# Binding an AbiEi antitoxin domain with a helical minibinder

An isoleucine on a surface loop is the landmark of this site: side chains from two helices of the starting binder gather around it. The target is a type IV toxin-antitoxin system AbiEi family antitoxin domain-containing protein from Eubacteriales, and the binder has 69 residues. All structures and binding effects described here are computed predictions rather than measurements.

Target sequence: YEWQSEDVISDAVIINKLYPDAIICMDSALYFYDYTERAPGAWHLAVNKNSSKSRFKIDYPKLKIYYIVEKYLKIGISETEFEGQVLRIYNREKTICDIIRYEKKMDKEVFNKAIRSYATDSNKNVGRLIEYAKLMNVEKKTKMVMGMWM

Starting binder: NRRRRRRRRRREVQKAAAVILLQGAKNGEDEDVVYAKILKVFKKSGMSDKEFVKVYVQAILLVEKILAQ

The predicted pose of the binder on its target:
């Protein structure tokens, strides 16, 4: 066993140990997918709407928490490797549906860049996007924003 | 000195947190109850949020290692 001090505890380890149910979302997910040039100043995490707010009373690392009802929360969960940890993250399509749902709360340039980046991403899955958009009741808005079926 | 007092405080808080975590696991305590007990230890300690989070995560890791054996 190699001795490790507290100075090797990364944000990824902290998230895994303190917030294992959380899912990386919104600006943080956009950054992971290279859909934004702007590094977020906080971890954007989705948690169950019924989660205790006291869980987030300690403000380190910097967090932005989204409280989501279970039926939407469970859609599109994937995994990513970051700093030696496996973290839960929404896939590309759920992330796009999320930013469409929260468009009015987003910086317009960040939103527009993300949409353009997804539209040109060879890894996009249009069928999945429409499936999720239907489940989240944003199908009409998603088709309008994406224009992909024209 | 100041550095020695900080290390002693850190060890004491980590130990207290680990004991609370172990007792909670053995007794099937609700995670929110366990967290509330640990938060009280934090408030009494005078630690910064950053220092406490690192100590708390270390206590969790220690307890997981103990329980996995």
């Amino acid at each position: 066993y190699e001795w490790q001090s507290e100075d090797v505890i990364s944000d990824a380890v902290i998230i895994n140990k303190l917030y294992p149910d959380a899912i990386i979302c919104m600006d943080s997910a956009l950054y992971f997918y290279d859909y934004t040039e702007r590094a977020p100043g906080a971890w954007h995490l989705a948690v169950n709407k019924n989660s205790s707010k006291s869980r987030f009373k300690i403000d380190y690392p910097k967090l932005k928490i989204y409280y989501i009802v279970e039926k939407y929360l469970k859609i599109g969960i994937s995994e990513t490797e970051f700093e030696g940890q496996v973290l839960r993250i929404y896939n590309r399509e759920k992330t796009i549906c999320d930013i469409i749902r929260y468009e009015k709360k987003m910086d317009k340039e960040v939103f527009n860049k993300a949409i353009r980046s997804y539209a040109t991403d060879s890894n996009k899955n249009v069928g999945r996007l429409i499936e999720y958009a239907k489940l989240m009741n944003v199908e009409k808005k998603t088709k309008m924003v994406m224009g992909m079926w024209m | 000195n100041r550095r020695r007092r900080r290390r002693r405080r850190r060890r004491e808080v980590q130990k207290a947190a680990a004991v609370i975590l172990l007792q909670g696991a053995k007794n099937g305590e609700d995670e929110d109850v366990v967290y509330a007990k640990i938060l009280k230890v934090f408030k009494k300690s005078g630690m910064s949020d950053k220092e406490f989070v690192k100590v708390y995560v270390q206590a969790i890791l220690l307890v997981e290692k103990i329980l996995a054996q």

The landmark is target Ile58, surrounded by binder Leu39 and Phe42 from helix 2 and Asp49 and Phe52 from helix 3. Helix 3 continues across target Tyr60, Ile9, Ile14 and Leu18 to a salt bridge between binder Glu64 and target Lys17.

Every mutation is in the binder. Each variant is built on and compared with the current lead, initially the starting binder, and its mutations carry forward only if it takes over as lead.

## Helix 3 and the target's Ile58 loop

K50M and V57W alter a lysine lying against target Tyr60 and a valine nestled among target Ile9, Ile14, Lys17 and Leu18. The variant scores far below the starting binder and cannot be placed reliably on the target. Tryptophan is probably too large for the valine's niche, though either mutation could be responsible.

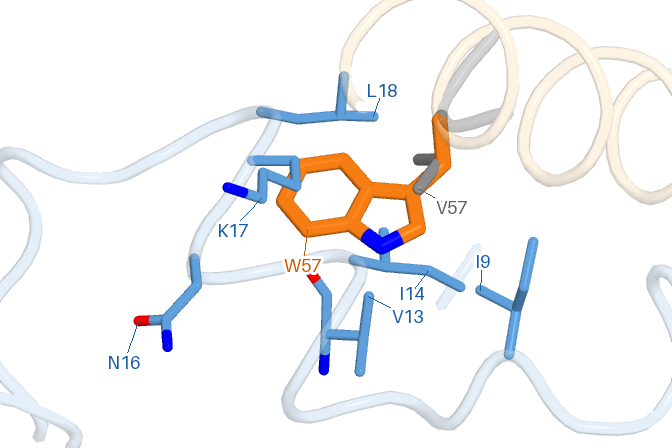
V57W is overlaid on the earlier pose near target Ile9, Ile14, Lys17 and Leu18, with the old side chain gray, the new one orange and target residues blue. These views use one predicted model apiece and draw its polar contacts as dashes; a bond that most other predictions lack is treated as absent in the text.

D49K reverses the charge of an aspartate that touches target Ile58 and hydrogen-bonds to the backbone of target Asp59. It is predicted to stabilize the complex, and the variant becomes the current lead. Lys49 keeps the Ile58 contact and forms a salt bridge with Asp59, so attraction plausibly replaces repulsion between two acids. Elsewhere, binder Tyr35 gains packing and a backbone hydrogen bond with target Ile58, while binder Arg10 loses its salt bridge to target Glu6.

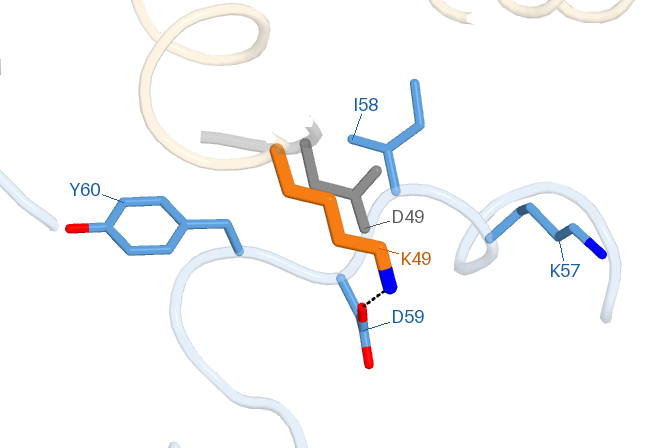
D49K is shown with target Lys57, Ile58, Asp59 and Tyr60.

K50R and V53I change the lysine on target Tyr60 and a valine touching target Ile14, Leu18 and Tyr60. Together they are predicted to destabilize the complex greatly. No dependable binding geometry emerges, so contacts cannot tell us why two conservative substitutions cost so much.

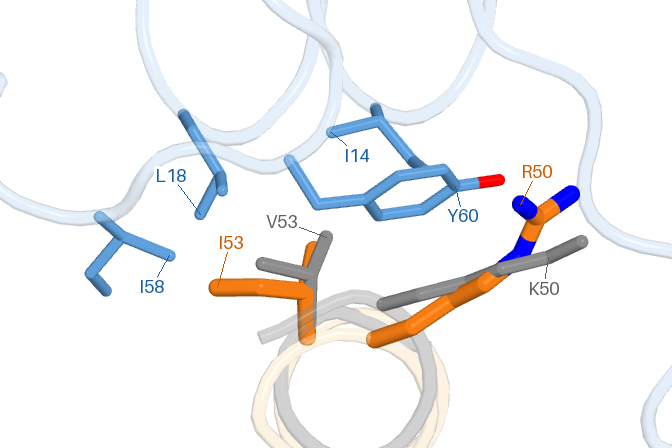
V53I and K50R appear with target Ile14, Leu18, Ile58 and Tyr60.

Another variant pairs V53I, in that same hydrophobic patch, with L61I, at a leucine touching target Lys17. It scores below the current lead. Ile61 still meets Lys17, but Ile53 trades target Leu18 and Tyr60 for Ile58, the binder shifts, and its Tyr35 loses hydrogen bonds to the target backbone. The extra carbon at position 53 may disturb a close fit.

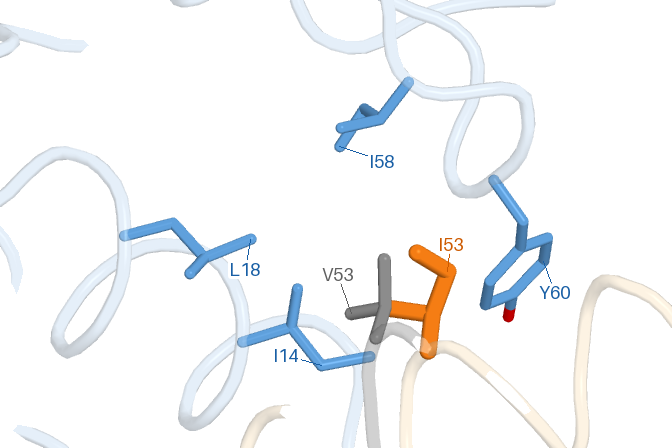
V53I is drawn among target Ile14, Leu18, Ile58 and Tyr60.

K50L alone replaces the lysine resting on target Tyr60. The predicted destabilization is large, and the binder's placement becomes uncertain. This isolates position 50 as sensitive: an aromatic ring may prefer a long, flexible, positive neighbor to a branched hydrocarbon.

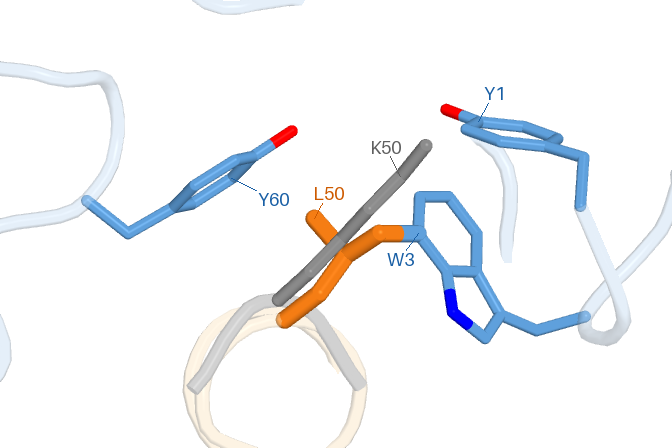
K50L is shown with target Tyr1, Trp3 and Tyr60.

F42Y adds a hydroxyl to a helix 2 ring that contacts target Ile58. The variant scores about level with the current lead and is not kept. Tyr42 makes the same contact, suggesting that the ring does the work.

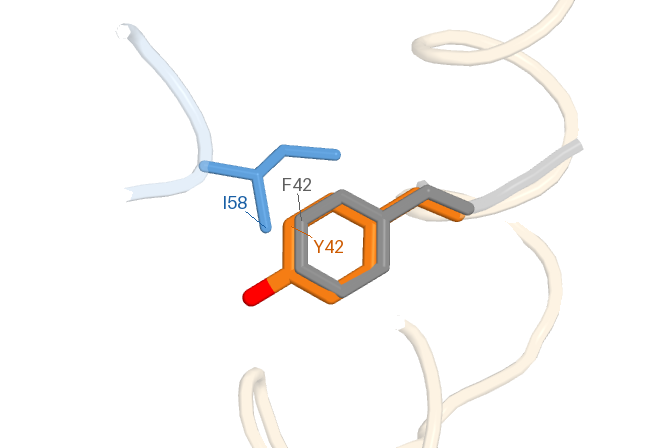
F42Y appears beside target Ile58.

## Along helix 3 and across to binder Tyr35

Q58R and I60V replace a glutamine against target Ile9 and an isoleucine against target Lys17. This pair scores far below the current lead, with no trustworthy pose. Shortening residue 60 may remove useful packing, but its effect cannot be separated from the arginine's.

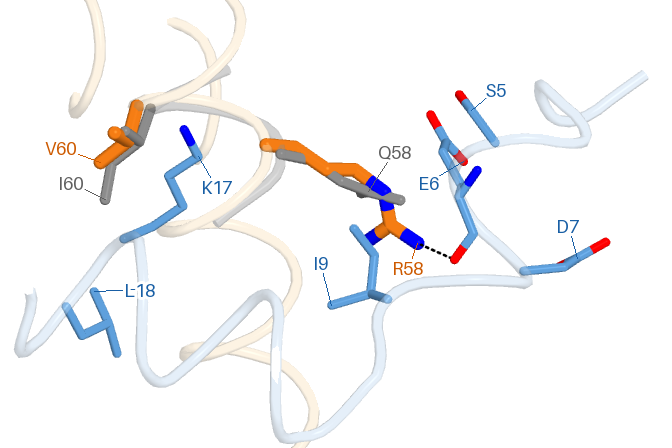
Q58R and I60V are shown with target Ser5, Asp7, Ile9 and Lys17.

Y35M, I60R and L61Y come together. Binder Tyr35 lies against target Ser54, Arg55 and Ile58, hydrogen-bonding to the backbone of the latter two, while binder Ile60 and Leu61 flank target Lys17. The trio is predicted to destabilize the complex severely, and no clear arrangement is found. Methionine cannot reproduce tyrosine's hydrogen bonds, and arginine brings like charge toward Lys17; either could contribute.

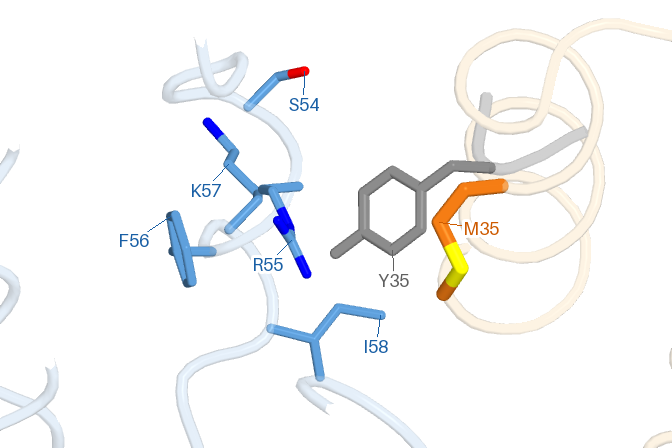
Y35M is overlaid on the earlier pose beside target Ser54, Arg55 and Ile58.

Y35V, V57A and Q58I alter that same loop-binding tyrosine, the valine in the target's Ile14 and Leu18 patch, and the glutamine on target Ile9. The result scores far below the current lead and has no convincing docked position. Shrinking two well-connected side chains at once probably leaves gaps.

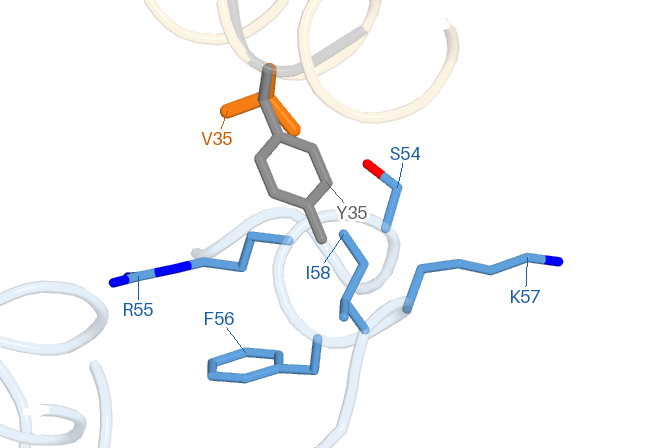
Y35V is overlaid on the earlier pose near target Ser54, Arg55 and Ile58.

V57Q and Q58E revisit the valine and glutamine that share target Ile9. The predicted complex is much less stable, and its geometry is unresolved. A polar amide likely suits the hydrophobic niche poorly, and glutamate may be repelled by target Glu6 and Asp7.

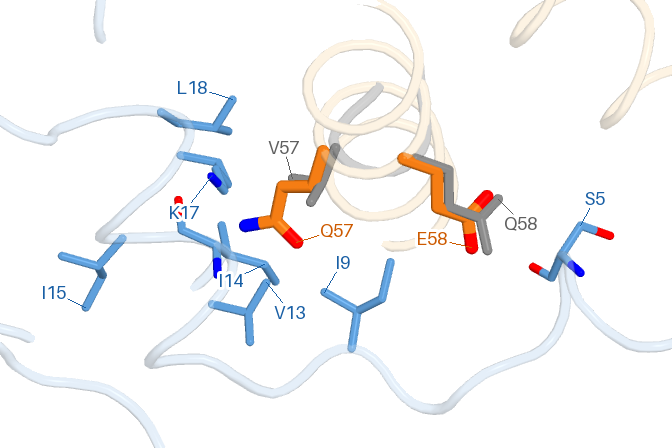
V57Q and Q58E are overlaid on the earlier pose with target Ile9, Ile14, Lys17 and Leu18.

R7N, D32S and K50Y change an arginine with no lasting target contact, an aspartate grazing target Ser52, and the lysine on target Tyr60. The variant scores far below the current lead and cannot be positioned with confidence. Given K50L, losing the positive side chain at position 50 is a reasonable suspect.

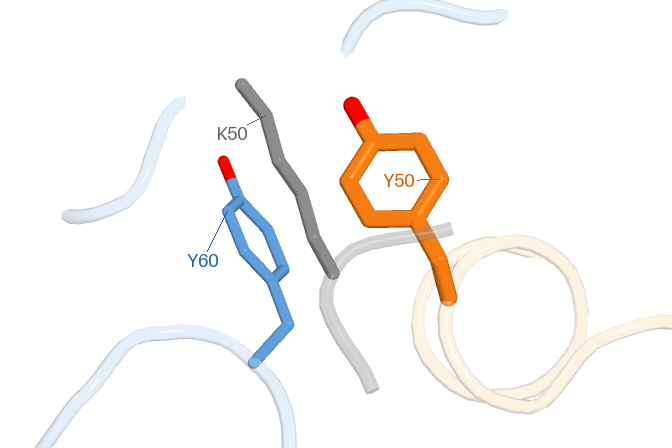
K50Y is drawn with target Tyr60.

## The target's N-terminal loop and the neighboring core

F42Y, K54H and Q58R combine a change to the ring on target Ile58 with changes to a lysine and a glutamine that both touch target Ile9. The combination is predicted to stabilize the complex, and all three mutations enter the current lead. Tyr42 stays on Ile58. His54 contacts target Ile9 and Tyr60 and hydrogen-bonds to the Ile9 backbone. Arg58 retains Ile9 and adds hydrogen bonds to target Ser5 and the backbone of Asp7.

Since F42Y alone changes little, the closer hold on this acidic loop probably explains the gain, although His54 and Arg58 cannot be credited separately. Notice that Q58R also appears in the low-scoring pair with I60V: a combination's outcome is no verdict on each member.

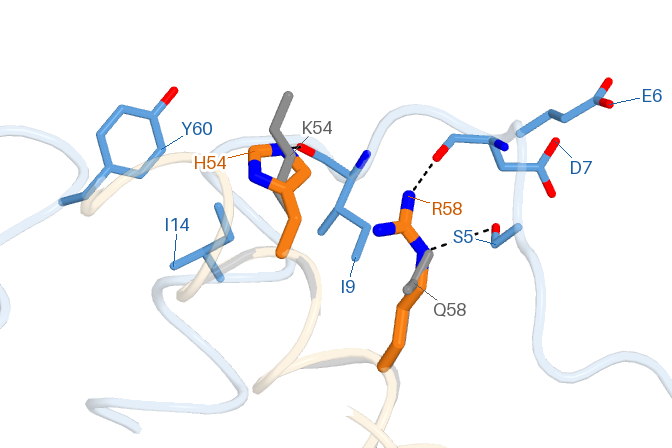
Q58R and K54H are shown with target Ser5, Asp7, Ile9 and Tyr60.

R4A, Q14V and V53I replace an arginine without a steady partner, a glutamine against target Trp3, and the valine on target Ile14, Leu18 and Tyr60. This variant scores below the current lead. Val14 loses Trp3, whereas Ile53 keeps the valine's partners and adds target Ile58, and helix 2 gains contacts with target Ser52. The lost Trp3 contact or crowding at position 53 may outweigh those additions.

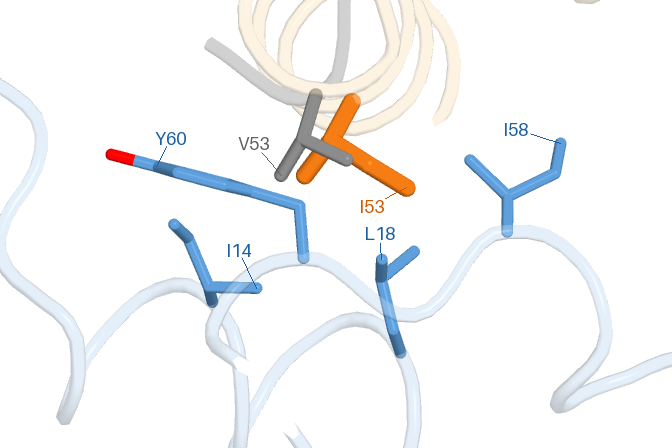
V53I appears with target Ile14, Leu18, Ile58 and Tyr60.

R11I and K49R change an arginine that brushes target Trp3 and the lysine paired with target Asp59. The mutations are predicted to destabilize the complex. Ile11 has no persistent contact, and Arg49 lies against target Ile58 and Asp59 without forming the salt bridge. Geometry may therefore matter here as well as charge.

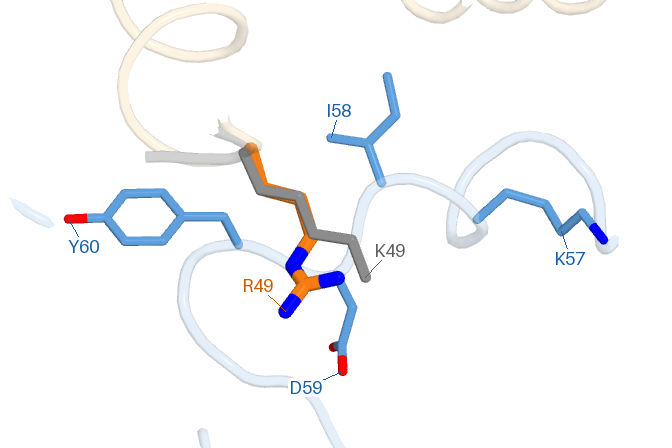
K49R is shown with target Lys57, Ile58, Asp59 and Tyr60.

R11Q, F52V and L62W alter the arginine near target Trp3, a phenylalanine on target Ile58, and a leucine with no regular target contact. The variant scores far below the current lead. Trp62 reaches Trp3 and Gln11 skims Trp3 and Ser5 of the target, but Val52 scarcely reaches Ile58. Binder Tyr42 also loses Ile58, and binder Tyr35 loses packing against target Ser54 and Arg55. The likely cost is a loosened aromatic cluster around the landmark isoleucine.

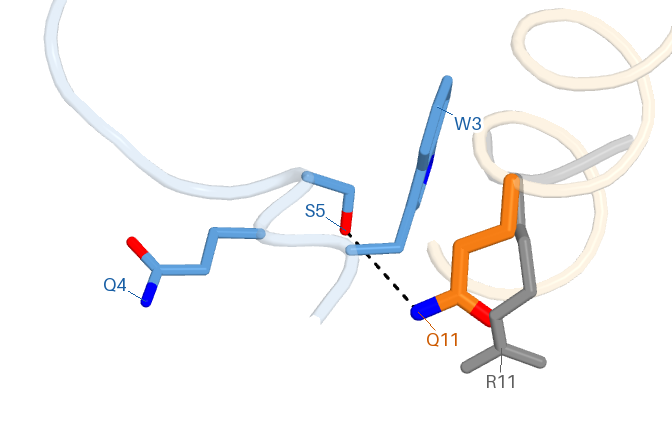
R11Q is drawn with target Trp3, Gln4 and Ser5.

## The rim and the supporting helices

D32E lengthens the aspartate that lightly touches target Ser52. Predicted stability is essentially unchanged, and the current lead stays. Glu32 remains a marginal contact, and binder Tyr35 loses its packing on target Ser54 at no evident cost.

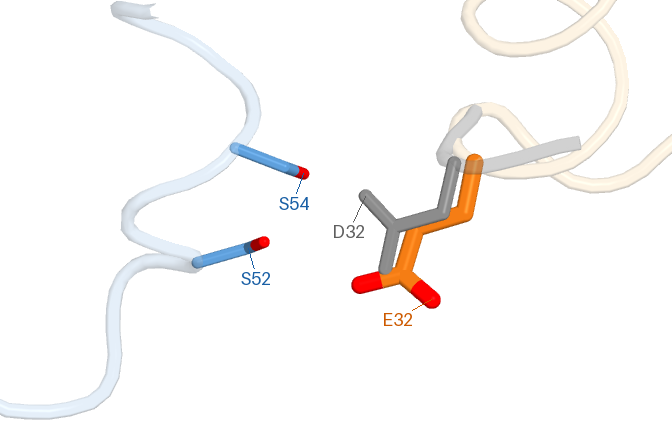
D32E appears with target Ser52 and Ser54.

A17L and K50R replace a helix 1 alanine lacking steady target contact and the lysine on target Tyr60. The pair scores above the current lead, and both mutations carry forward. Arg50 stays on Tyr60, while Leu17 finds no lasting target partner. Binder Asp32 and Tyr35 gain contacts with target Ser52, although Tyr35 leaves target Ser54 and binder His54 leaves Tyr60.

Arginine's flat, positive end may suit the aromatic ring, and leucine may improve packing within the binder; neither effect is isolated. The earlier outcome of K50R could reflect its partner V53I or the different background.

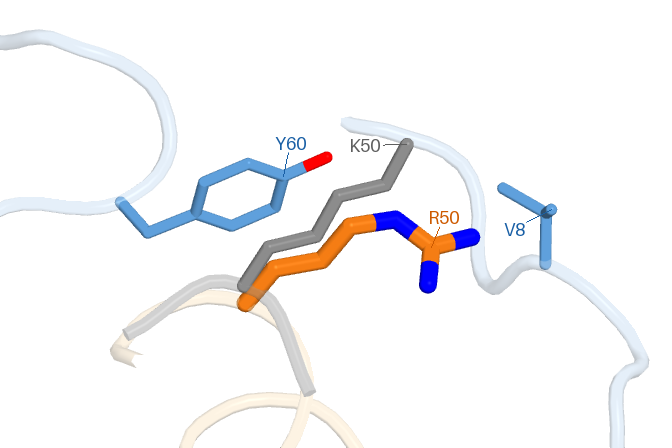
K50R is shown with target Val8 and Tyr60.

E31D and Y56W change a glutamate with no consistent target contact and a tyrosine against target Leu18. The variant scores on a par with the current lead and is not adopted. Asp31 stays unengaged and Trp56 still covers Leu18, so this position seems to accept either ring.

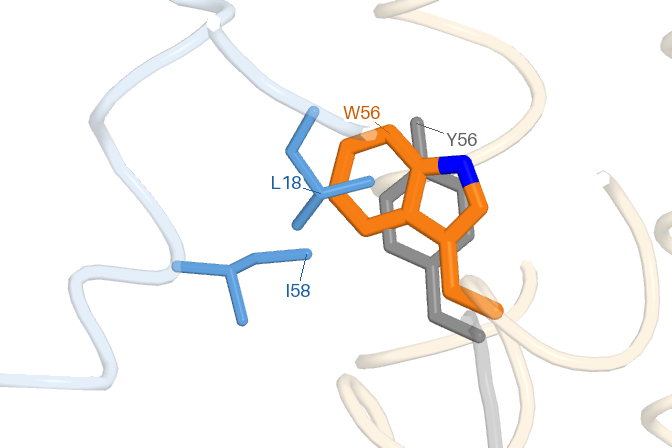
Y56W is drawn with target Leu18 and Ile58.

R9L and A36G alter two residues that make no sustained contact with the target. They are predicted neither to stabilize nor to destabilize the complex appreciably, so the current lead stands. Neither replacement engages the target, which fits the lack of effect.

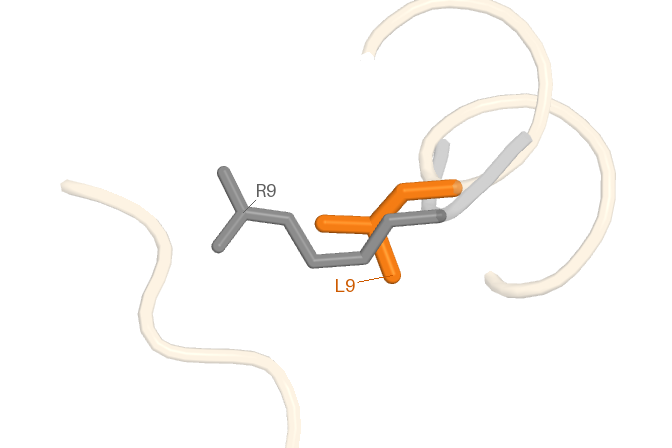
R9L is shown with no target residue close enough to draw.

## The interface as a whole

The best design carries A17L, F42Y, D49K, K50R, K54H and Q58R. It scores far above the starting binder, and its interface is predicted with confidence.

Final binder: NRRRRRRRRRREVQKALAVILLQGAKNGEDEDVVYAKILKVYKKSGMSKREFVHVYVRAILLVEKILAQ

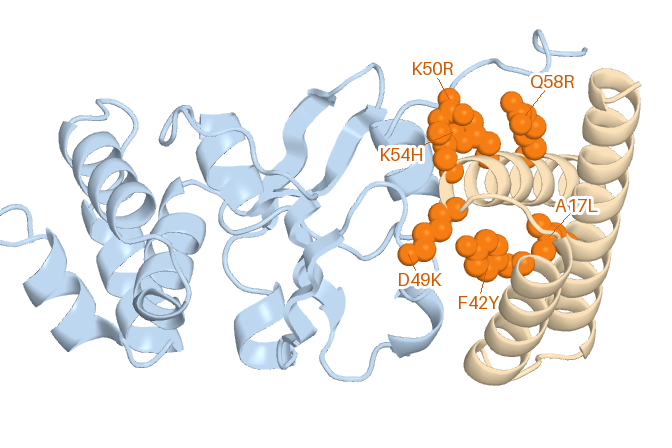
The final complex shows the target in pale blue and the binder in pale orange, with side chains that differ from the start as orange spheres.

The predictions favor a hydrophobic collar around target Ile58, made of binder Leu39, Phe52 and either phenylalanine or tyrosine at position 42, with binder Tyr35 alongside on target Ser52 and Arg55. Against target Ile14 and Leu18, they favor compact valines at binder positions 53 and 57, with an aromatic ring at 56 covering Leu18. Binder Ile60 and Leu61 pack against target Lys17, whose charge is met by binder Glu64.

Around this core, the favored binder has lysine at 49 to pair with target Asp59 and a long positive side chain at 50 against target Tyr60. Histidine at 54 and arginine at 58 together engage the loop around target Ile9, with the arginine also reaching target Trp3 in the final model.

The predictions argue against an acid at 49 and an uncharged residue at 50. More tentatively, because the evidence comes from combined mutations, they discourage enlarging Val53, changing the size or polarity of Val57, shortening or charging Ile60, and removing the rings of Tyr35 or Phe52.